User: The target is DNA polymerase V from Gammaproteobacteria.

Target sequence: MTLTQVLGRVRPSRIRVPFYACRVSAGFPSPADDFAEAALSLDELTEVRAPSTYLVRVGGDSMIERGIFNGDVLVVNRALDAVSGDVVIACIGGEFTVKEVSFRQGHPPMLVPANSKYQPIYLRDGEENDLFGVATYCLHKLRR

Starting minibinder sequence: SEEEIEREIREELERLFEEAAEAVREGRRKEARRIAIRIRRFLDENAEHIEEGLYVPSVSPRGFFLLVAVKFKNSPLEFFGLVEEVER

Here is the predicted structure of the unmutated complex.
């Protein structure tokens, strides 16, 4: 059963969250202890206050068919177990990337782009790769 | 006038959000996501009239969320939102 709720007009709220600024396509800069708490203030409506939540800036255009574009910021939850169809942040060969994940019995996990220009990537044992977290929201700041 | 343009933008945003809300209510998440992308495009096309703005869709297939925060020159910060709540 799905209940739909239009939020309507909502009072603004300024809530500071840890912000880990890294270029997803340029690789994950270091473990969390190299990040400083960001000055970026987010409204509580985005629910980014959870301690497992990170902000990740998108580089490149491999996910445009999912509405995720270069320069967007993703809200990423590291406490979620990824399931097929999720947008994930993965570290491949020391570089971070944004993809859709697909799990199929008898096969390694597959990272699927949402752009026909790019090819899927398999996460094979023995290769330098890891899933960082599951993206839940995308933040796009309008520019004049 | 600039106030008239802002009113027209606001009215179109409201229309697009209602269209998305209908899609969500009917379980059509893929259509709702396509409407969210149309909303982004509409906002980008009208960015010269928006002092500050933030566009926040969910990206997970597990549900639907969309928040738009816009500040027009002649109004305080305004929010438009849509969330799909799922019961256990």
């Amino acid at each position: 059963m799905t209940l739909t709720q239009v939020l309507g007009r909502v009072r603004p709220s300024r809530i500071r969250v840890p912000f880990y600024a890294c270029r997803v396509s340029a690789g994950f800069p270091s473990p969390a202890d190299d990040f400083a708490e960001a000055a970026l203030s987010l409204d509580e409506l985005t629910e980014v206050r959870a301690p497992s939540t990170y902000l990740v800036r998108v580089g490149g255009d491999s996910m445009i068919e999912r509405g995720i574009f270069n320069g967007d910021v993703l809200v990423v939850n590291r406490a979620l177990d990824a399931v097929s169809g999720d947008v994930v942040i993965a570290c491949i060969g020391g570089e971070f990337t944004v993809k859709e994940v697909s799990f199929r019995q008898g096969h390694p996990p597959m990272l699927v782009p949402a752009n026909s220009k790019y090819q899927p990537i398999y996460l094979r044992d023995g290769e330098e790769n890891d899933l960082f977290g599951v993206a839940t929201y995308c933040l796009h700041k309008l520019r004049r | 006038s600039e106030e008239e343009i802002e009113r027209e933008i606001r009215e179109e945003l409201e229309r697009l959000f209602e269209e998305a809300a209908e899609a969500v209510r009917e379980g059509r998440r893929k259509e709702a996501r396509r409407i969210a992308i149309r909303i982004r495009r509409f906002l980008d096309e009208n960015a010269e009239h928006i002092e500050e703005g933030l566009y926040v869709p969910s990206v997970s297939p597990r549900g639907f969320f969309l928040l738009v925060a816009v500040k027009f020159k002649n109004s305080p910060l305004e929010f438009f939102g849509l969330v799909e709540e799922v019961e256990r």

Model: All structures and binding effects here are computed predictions, and none has been tested experimentally.

User: In the first trial, does V59Y+F80S in the binder leave binding unchanged?

Model: No, predicted binding goes down, so the starting design remains the current lead. Binder V59 nestles among target I68, V87 and A135 through C138. Tyrosine reaches target L74 but loses packing against A135 and T136, and the binder shifts. Binder S80 newly touches target P18 and F19. The tyrosine may be too bulky, though the two effects cannot be separated.

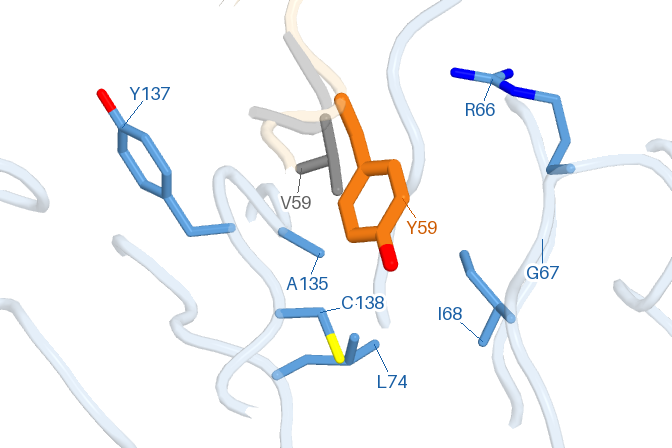
V59Y near target I68, L74 and A135, with the old side chain gray, the new one orange and target residues blue. Throughout, dashed lines are the polar contacts of just the one model drawn; the description keeps to bonds found in a majority of the models.

User: Would ordering S58R give me a better binder than I have now?

Model: Yes, a better one by prediction, and it becomes the current lead. Position 58, on the binder's first strand, rests against target Y137 as either serine or arginine. The longer side chain may cover that ring better, but no new contact explains the gain.

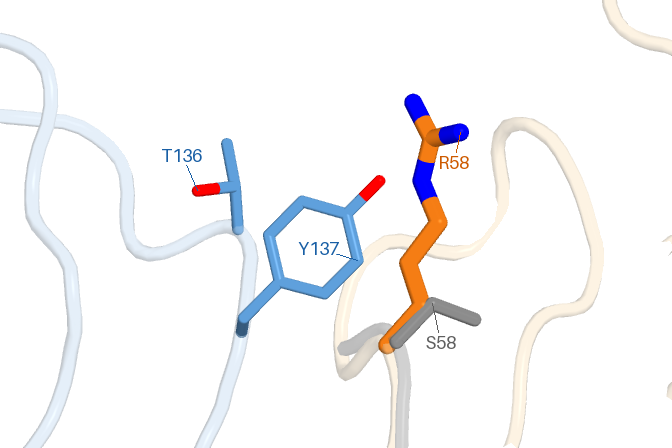
S58R beside target T136 and Y137.

User: How does L43K+R62N stack up against the current lead?

Model: Far behind it in predicted binding, with no reliable bound arrangement. In the lead, binder L43 lies against target L142, while binder R62 forms a salt bridge with target D86 and hydrogen-bonds to the D81 backbone. Putting charge into a hydrophobic contact and removing it from an ion pair could each hurt.

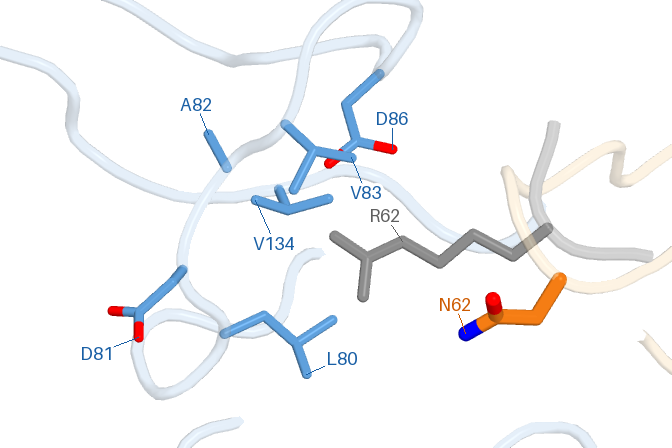
R62N, overlaid on the earlier pose, near target D81 and D86.

User: Would dropping R40S+G81W from the panel mean missing a better binder?

Model: No, modeled binding declines. R40, on the binder's second helix, contacts target F69, hydrogen-bonds to H140 and pairs with D72. Serine does none of this, and binder D44 also loses its hydrogen bond to target H140. Binder W81 gains contact with target F19, apparently too little to compensate.

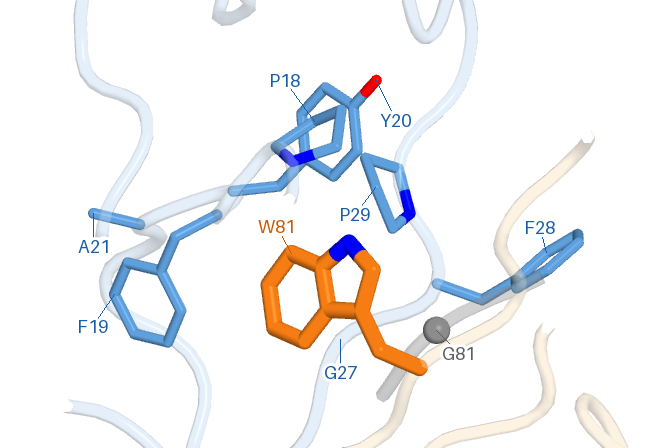
G81W near target P18, F19 and Y20.

User: How's binding affected by R88W?

Model: It isn't, really, according to the prediction, so the lead keeps R88. Neither side chain at the binder's tail holds a lasting contact with the target. The binder repositions, bringing its F65 against target F19 and breaking the bond from its R62 to target D81.

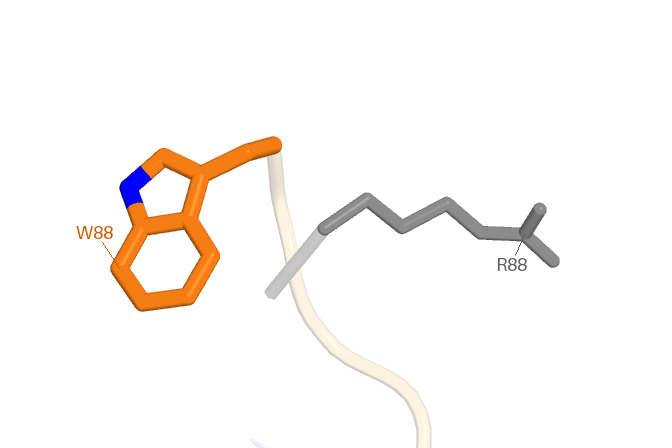
R88W, with no target residue near enough to show.

User: What does L54Q+V59S do to the strength of the complex?

Model: It is predicted to weaken it greatly, and the binder cannot be placed with confidence. Binder L54 only grazes target H140 through L142, whereas binder V59 fills the hydrophobic site by target I68 and V87. A small polar serine there is the likelier culprit, although L54Q may contribute.

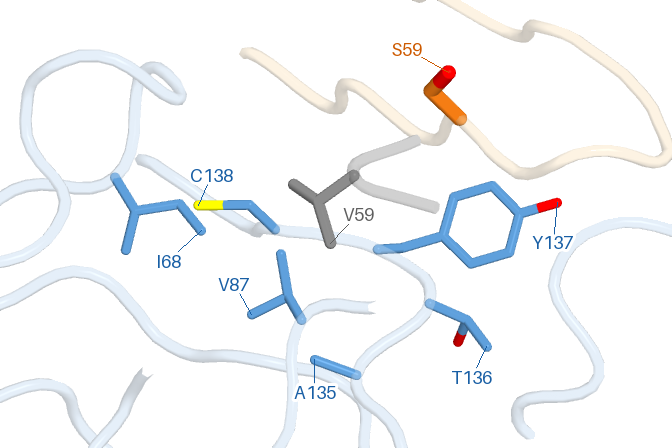
V59S, overlaid on the earlier pose, among target I68, V87 and Y137.

User: Does I37R+R58F leave binding unchanged?

Model: No, computed binding falls sharply. Binder I37 sits against target G67, while arginine there merely brushes target E65. Binder F58 contacts target T136 and Y137, but the binder moves, and its R40 and D44 lose their links to target D72 and H140, respectively. An unseated second helix could explain the drop.

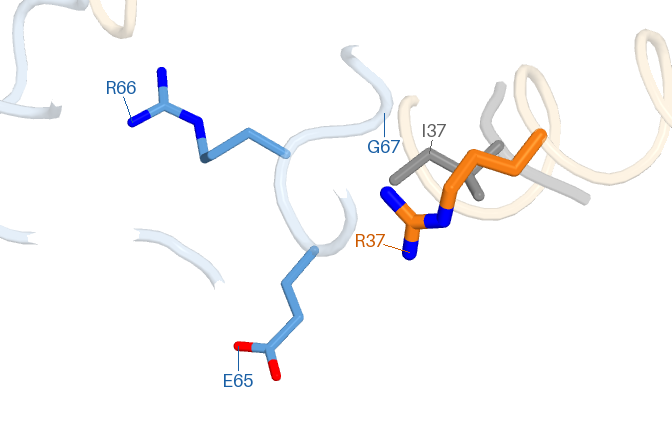
I37R near target E65, R66 and G67.

User: Would I get a better binder by ordering I50M+Y55T?

Model: No, a much worse one is expected, with no dependable docking position. In the lead, binder I50 touches target L142, and binder Y55 both lies against target H140 and pairs with its backbone. Threonine suits strands but has no ring, so lost aromatic packing is plausible, though I50M may share the blame.

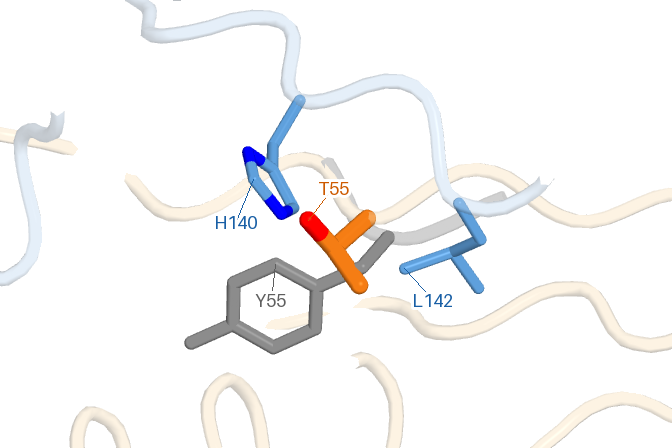
Y55T beside target H140 and L142.

User: How does L54S+L82W compare with the current lead on binding?

Model: Behind it, in the prediction. Binder W82 finds new hydrophobic contacts with target L40 and L45, while binder position 54 goes from skimming target H140 through L142 to skimming H140 alone. The binder shifts and its D44 loses the bond to target H140, so the added contacts may come at the expense of existing ones.

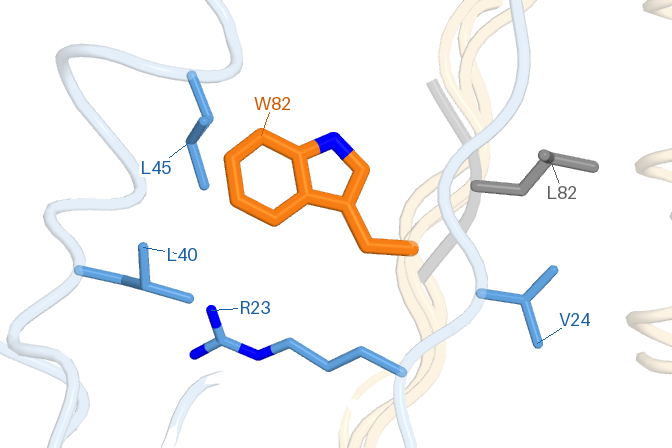
L82W near target V24, L40 and L45.

User: If I leave F17M+S60G off the panel, do I miss a better binder?

Model: Yes, keep it; it is predicted to bind better, and both substitutions join S58R in the current lead. Binder position 17 has no stable target contact before or after. Loop position 60 trades faint contacts with target D86, A135 and T136 for faint ones with G85 and V87. Binder V59 even loses its contacts with target R66 and C138. Glycine may relax the loop, and the shifted pose parts binder R33 from the like-charged target R66, but the cause is uncertain.

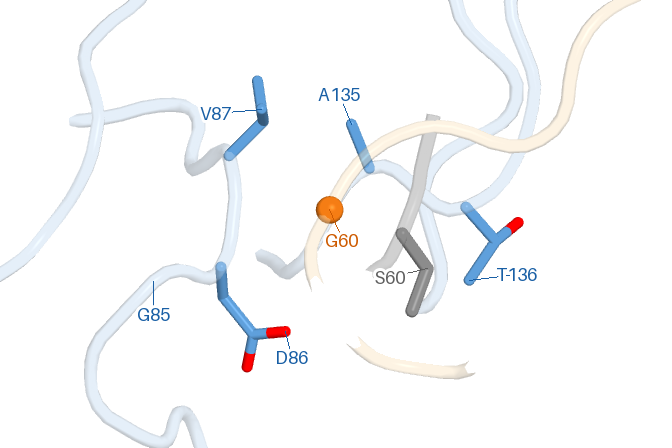
S60G near target G85, D86 and V87.

User: How's binding affected by G53V+P57Q?

Model: Negatively, as modeled. Both strand positions keep their backbone bonds, to target L142 and C138. Binder V53 now presses on target L142 while binder L43 loses that contact, which suggests crowding. Binder Q57 gives up proline's packing against target C138 and gains nothing in exchange.

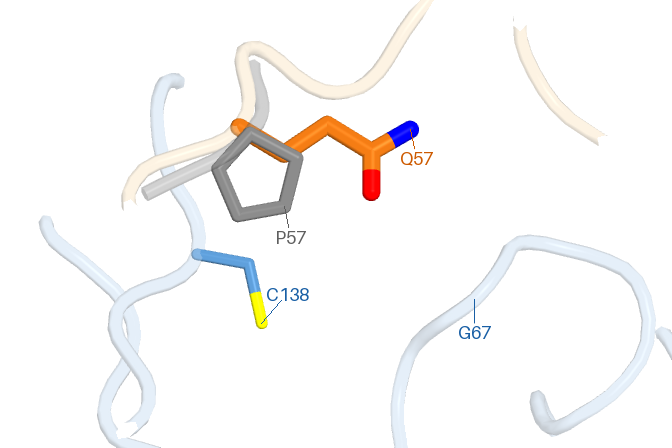
P57Q beside target G67 and C138.

User: What does D44M do to the strength of the complex?

Model: It weakens the predicted complex. Binder D44 hydrogen-bonds to target H140, whereas methionine only leans on it, and the pose changes. As a lone substitution, this suggests that the histidine is better served by a polar partner here.

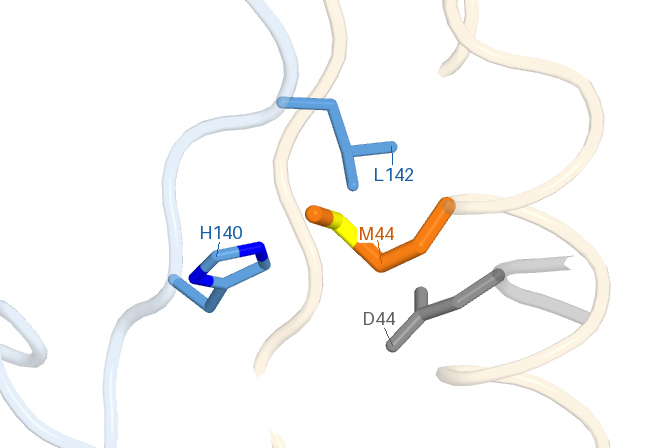
D44M near target H140 and L142.

User: Does R40L+G53A leave binding where it is?

Model: No, predicted binding drops steeply. Leucine at binder position 40 still touches target H140 but loses the hydrogen bond to it, the D72 salt bridge and the F69 contact. Binder A53 touches target L142 without glycine's backbone bond, and binder I37 leaves target G67. Both helix and strand seem to lose their footing.

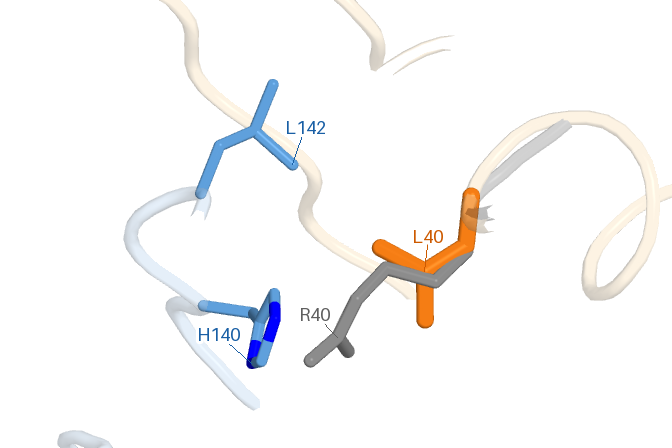
R40L near target H140 and L142.

User: Would ordering P57E+R62D get me a better binder?

Model: No, the prediction is a worse one. Binder E57 keeps the backbone bond to target C138 but not proline's packing. Binder D62 loses arginine's bonds to target D81 and D86. An acid is probably a poor match for that acidic patch, though its effect is not isolated.

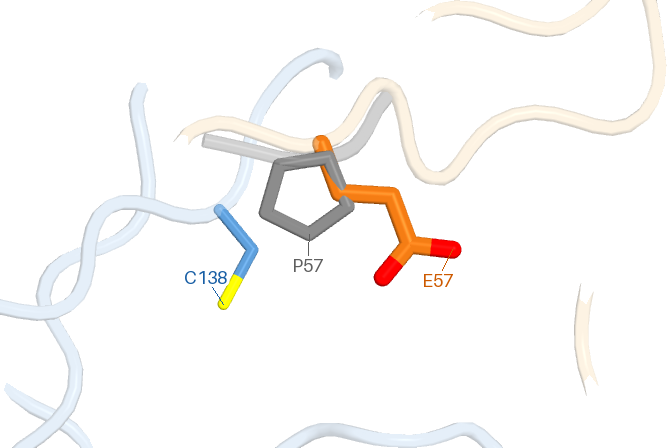
P57E beside target C138.

User: Where does R40Q+L54I stand against the current lead?

Model: Behind it on computed binding. Binder Q40 keeps contact with target F69 and H140 and bonds to the G67 backbone, but lacks the D72 salt bridge and the H140 hydrogen bond. Binder I54 stays marginal, like leucine, and binder I37 comes off target G67. A neutral polar group appears not to replace arginine.

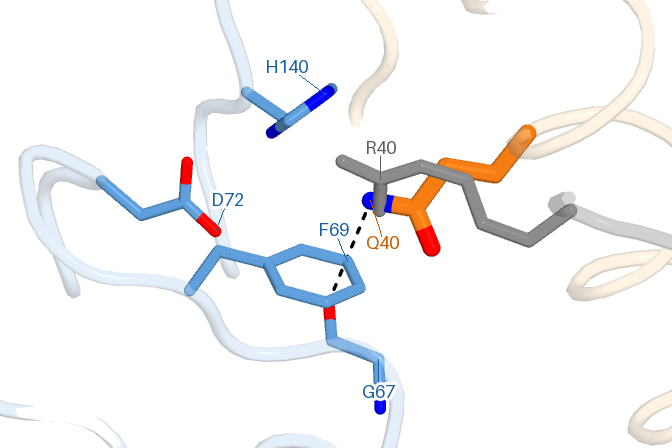
R40Q among target G67, F69, D72 and H140.

User: Would skipping E52L mean missing a better binder?

Model: No, binding is expected to decline. Binder E52 lightly touches target L142 and R143, and leucine makes no lasting contact as the binder shifts. A loose attraction to target R143 may be lost, but the contacts offer no clear explanation.

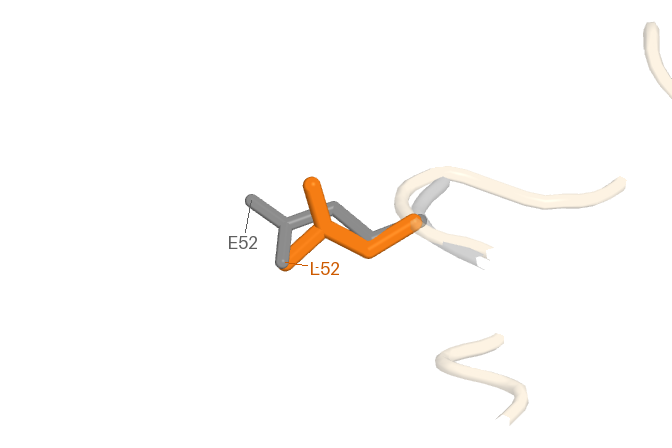
E52L, with no target residue close enough to appear.

User: How's binding affected by P57R+F65K?

Model: Positively, by prediction, and both substitutions enter the current lead. Binder R57 keeps the backbone bond to target C138 and exchanges proline's packing for hydrogen bonds to the target backbone at R66 and G67. Binder K65 lies against target Y137 as phenylalanine does, adding hydrogen bonds to Y137 and the L45 backbone and a salt bridge with E47. Binder R58 now pairs with target E47 too, and binder V59 regains target C138. Long cationic side chains seem to suit these oxygen-rich sites, though neither substitution can take sole credit.

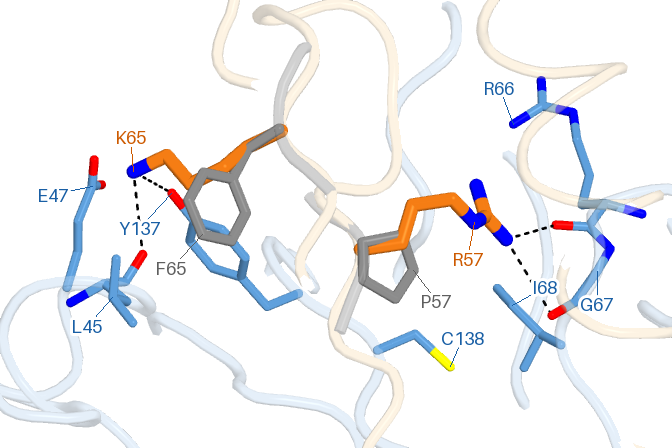
P57R+F65K near target L45, E47, R66, G67, Y137 and C138.

User: What does R40E+D44E do to the strength of the complex?

Model: It weakens it in the model, so the lead stands. Both binder glutamates retain hydrogen bonds to target H140, and binder E40 still contacts target F69. However, the salt bridge with target D72 gives way to neighboring negative charges, a likely reason for the shifted pose and the decline.

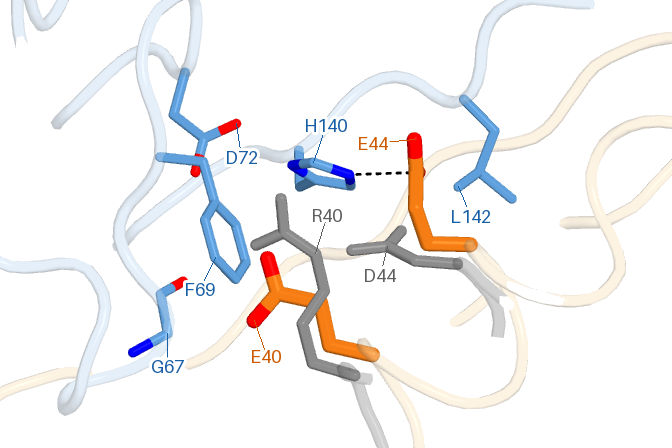
R40E+D44E near target F69, D72 and H140.

User: Which design comes out best overall?

Model: The one carrying F17M+P57R+S58R+S60G+F65K. It is predicted to bind far better than the starting design, and its interface is modeled with confidence.

Final sequence: SEEEIEREIREELERLMEEAAEAVREGRRKEARRIAIRIRRFLDENAEHIEEGLYVRRVGPRGFKLLVAVKFKNSPLEFFGLVEEVER

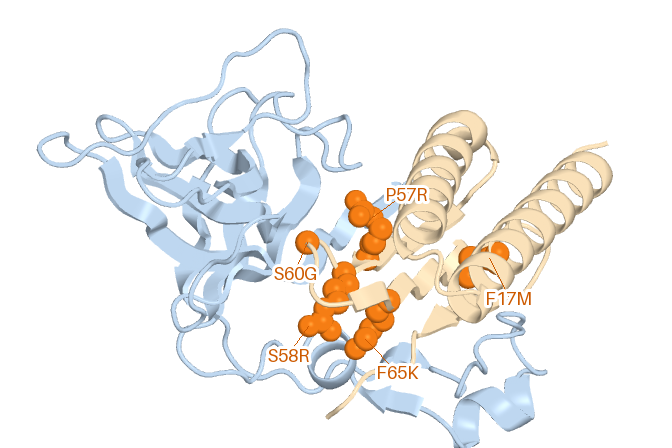
The whole final complex, with the target pale blue, the binder pale orange and side chains that differ from the start as orange spheres.

User: What does this target want from a binder?

Model: The predictions favor a binder strand and adjoining loop that pair with the target's backbone, through binder positions 51, 53, 55, 57 and 59 facing target R144, L142, H140, C138 and T136. Along that stretch, they favor glycine at 53, an aromatic ring at 55 and a compact hydrophobic valine at 59. Binder I37 and L43 add nonpolar packing at target G67 and L142.

Around this core, they favor long, positive side chains with specific partners: binder R40 with target D72, binder R62 with target D86, binder R58 and K65 with target E47, and binder R57 with the target backbone at R66 and G67. Acids have their place too, since binder D44, which bonds to target H140, and binder E52 each outperform a hydrophobic replacement. Binder M17 and G60 are favored as a pair, for unclear reasons.

Most of these preferences are inferred from paired substitutions. With that caution, the predictions argue against removing or reversing the charge at binder 40 or 62, putting charge at 37 or 43, enlarging 53, making 59 bulky or polar, and relying on tryptophans at 81, 82 or 88 to extend the interface.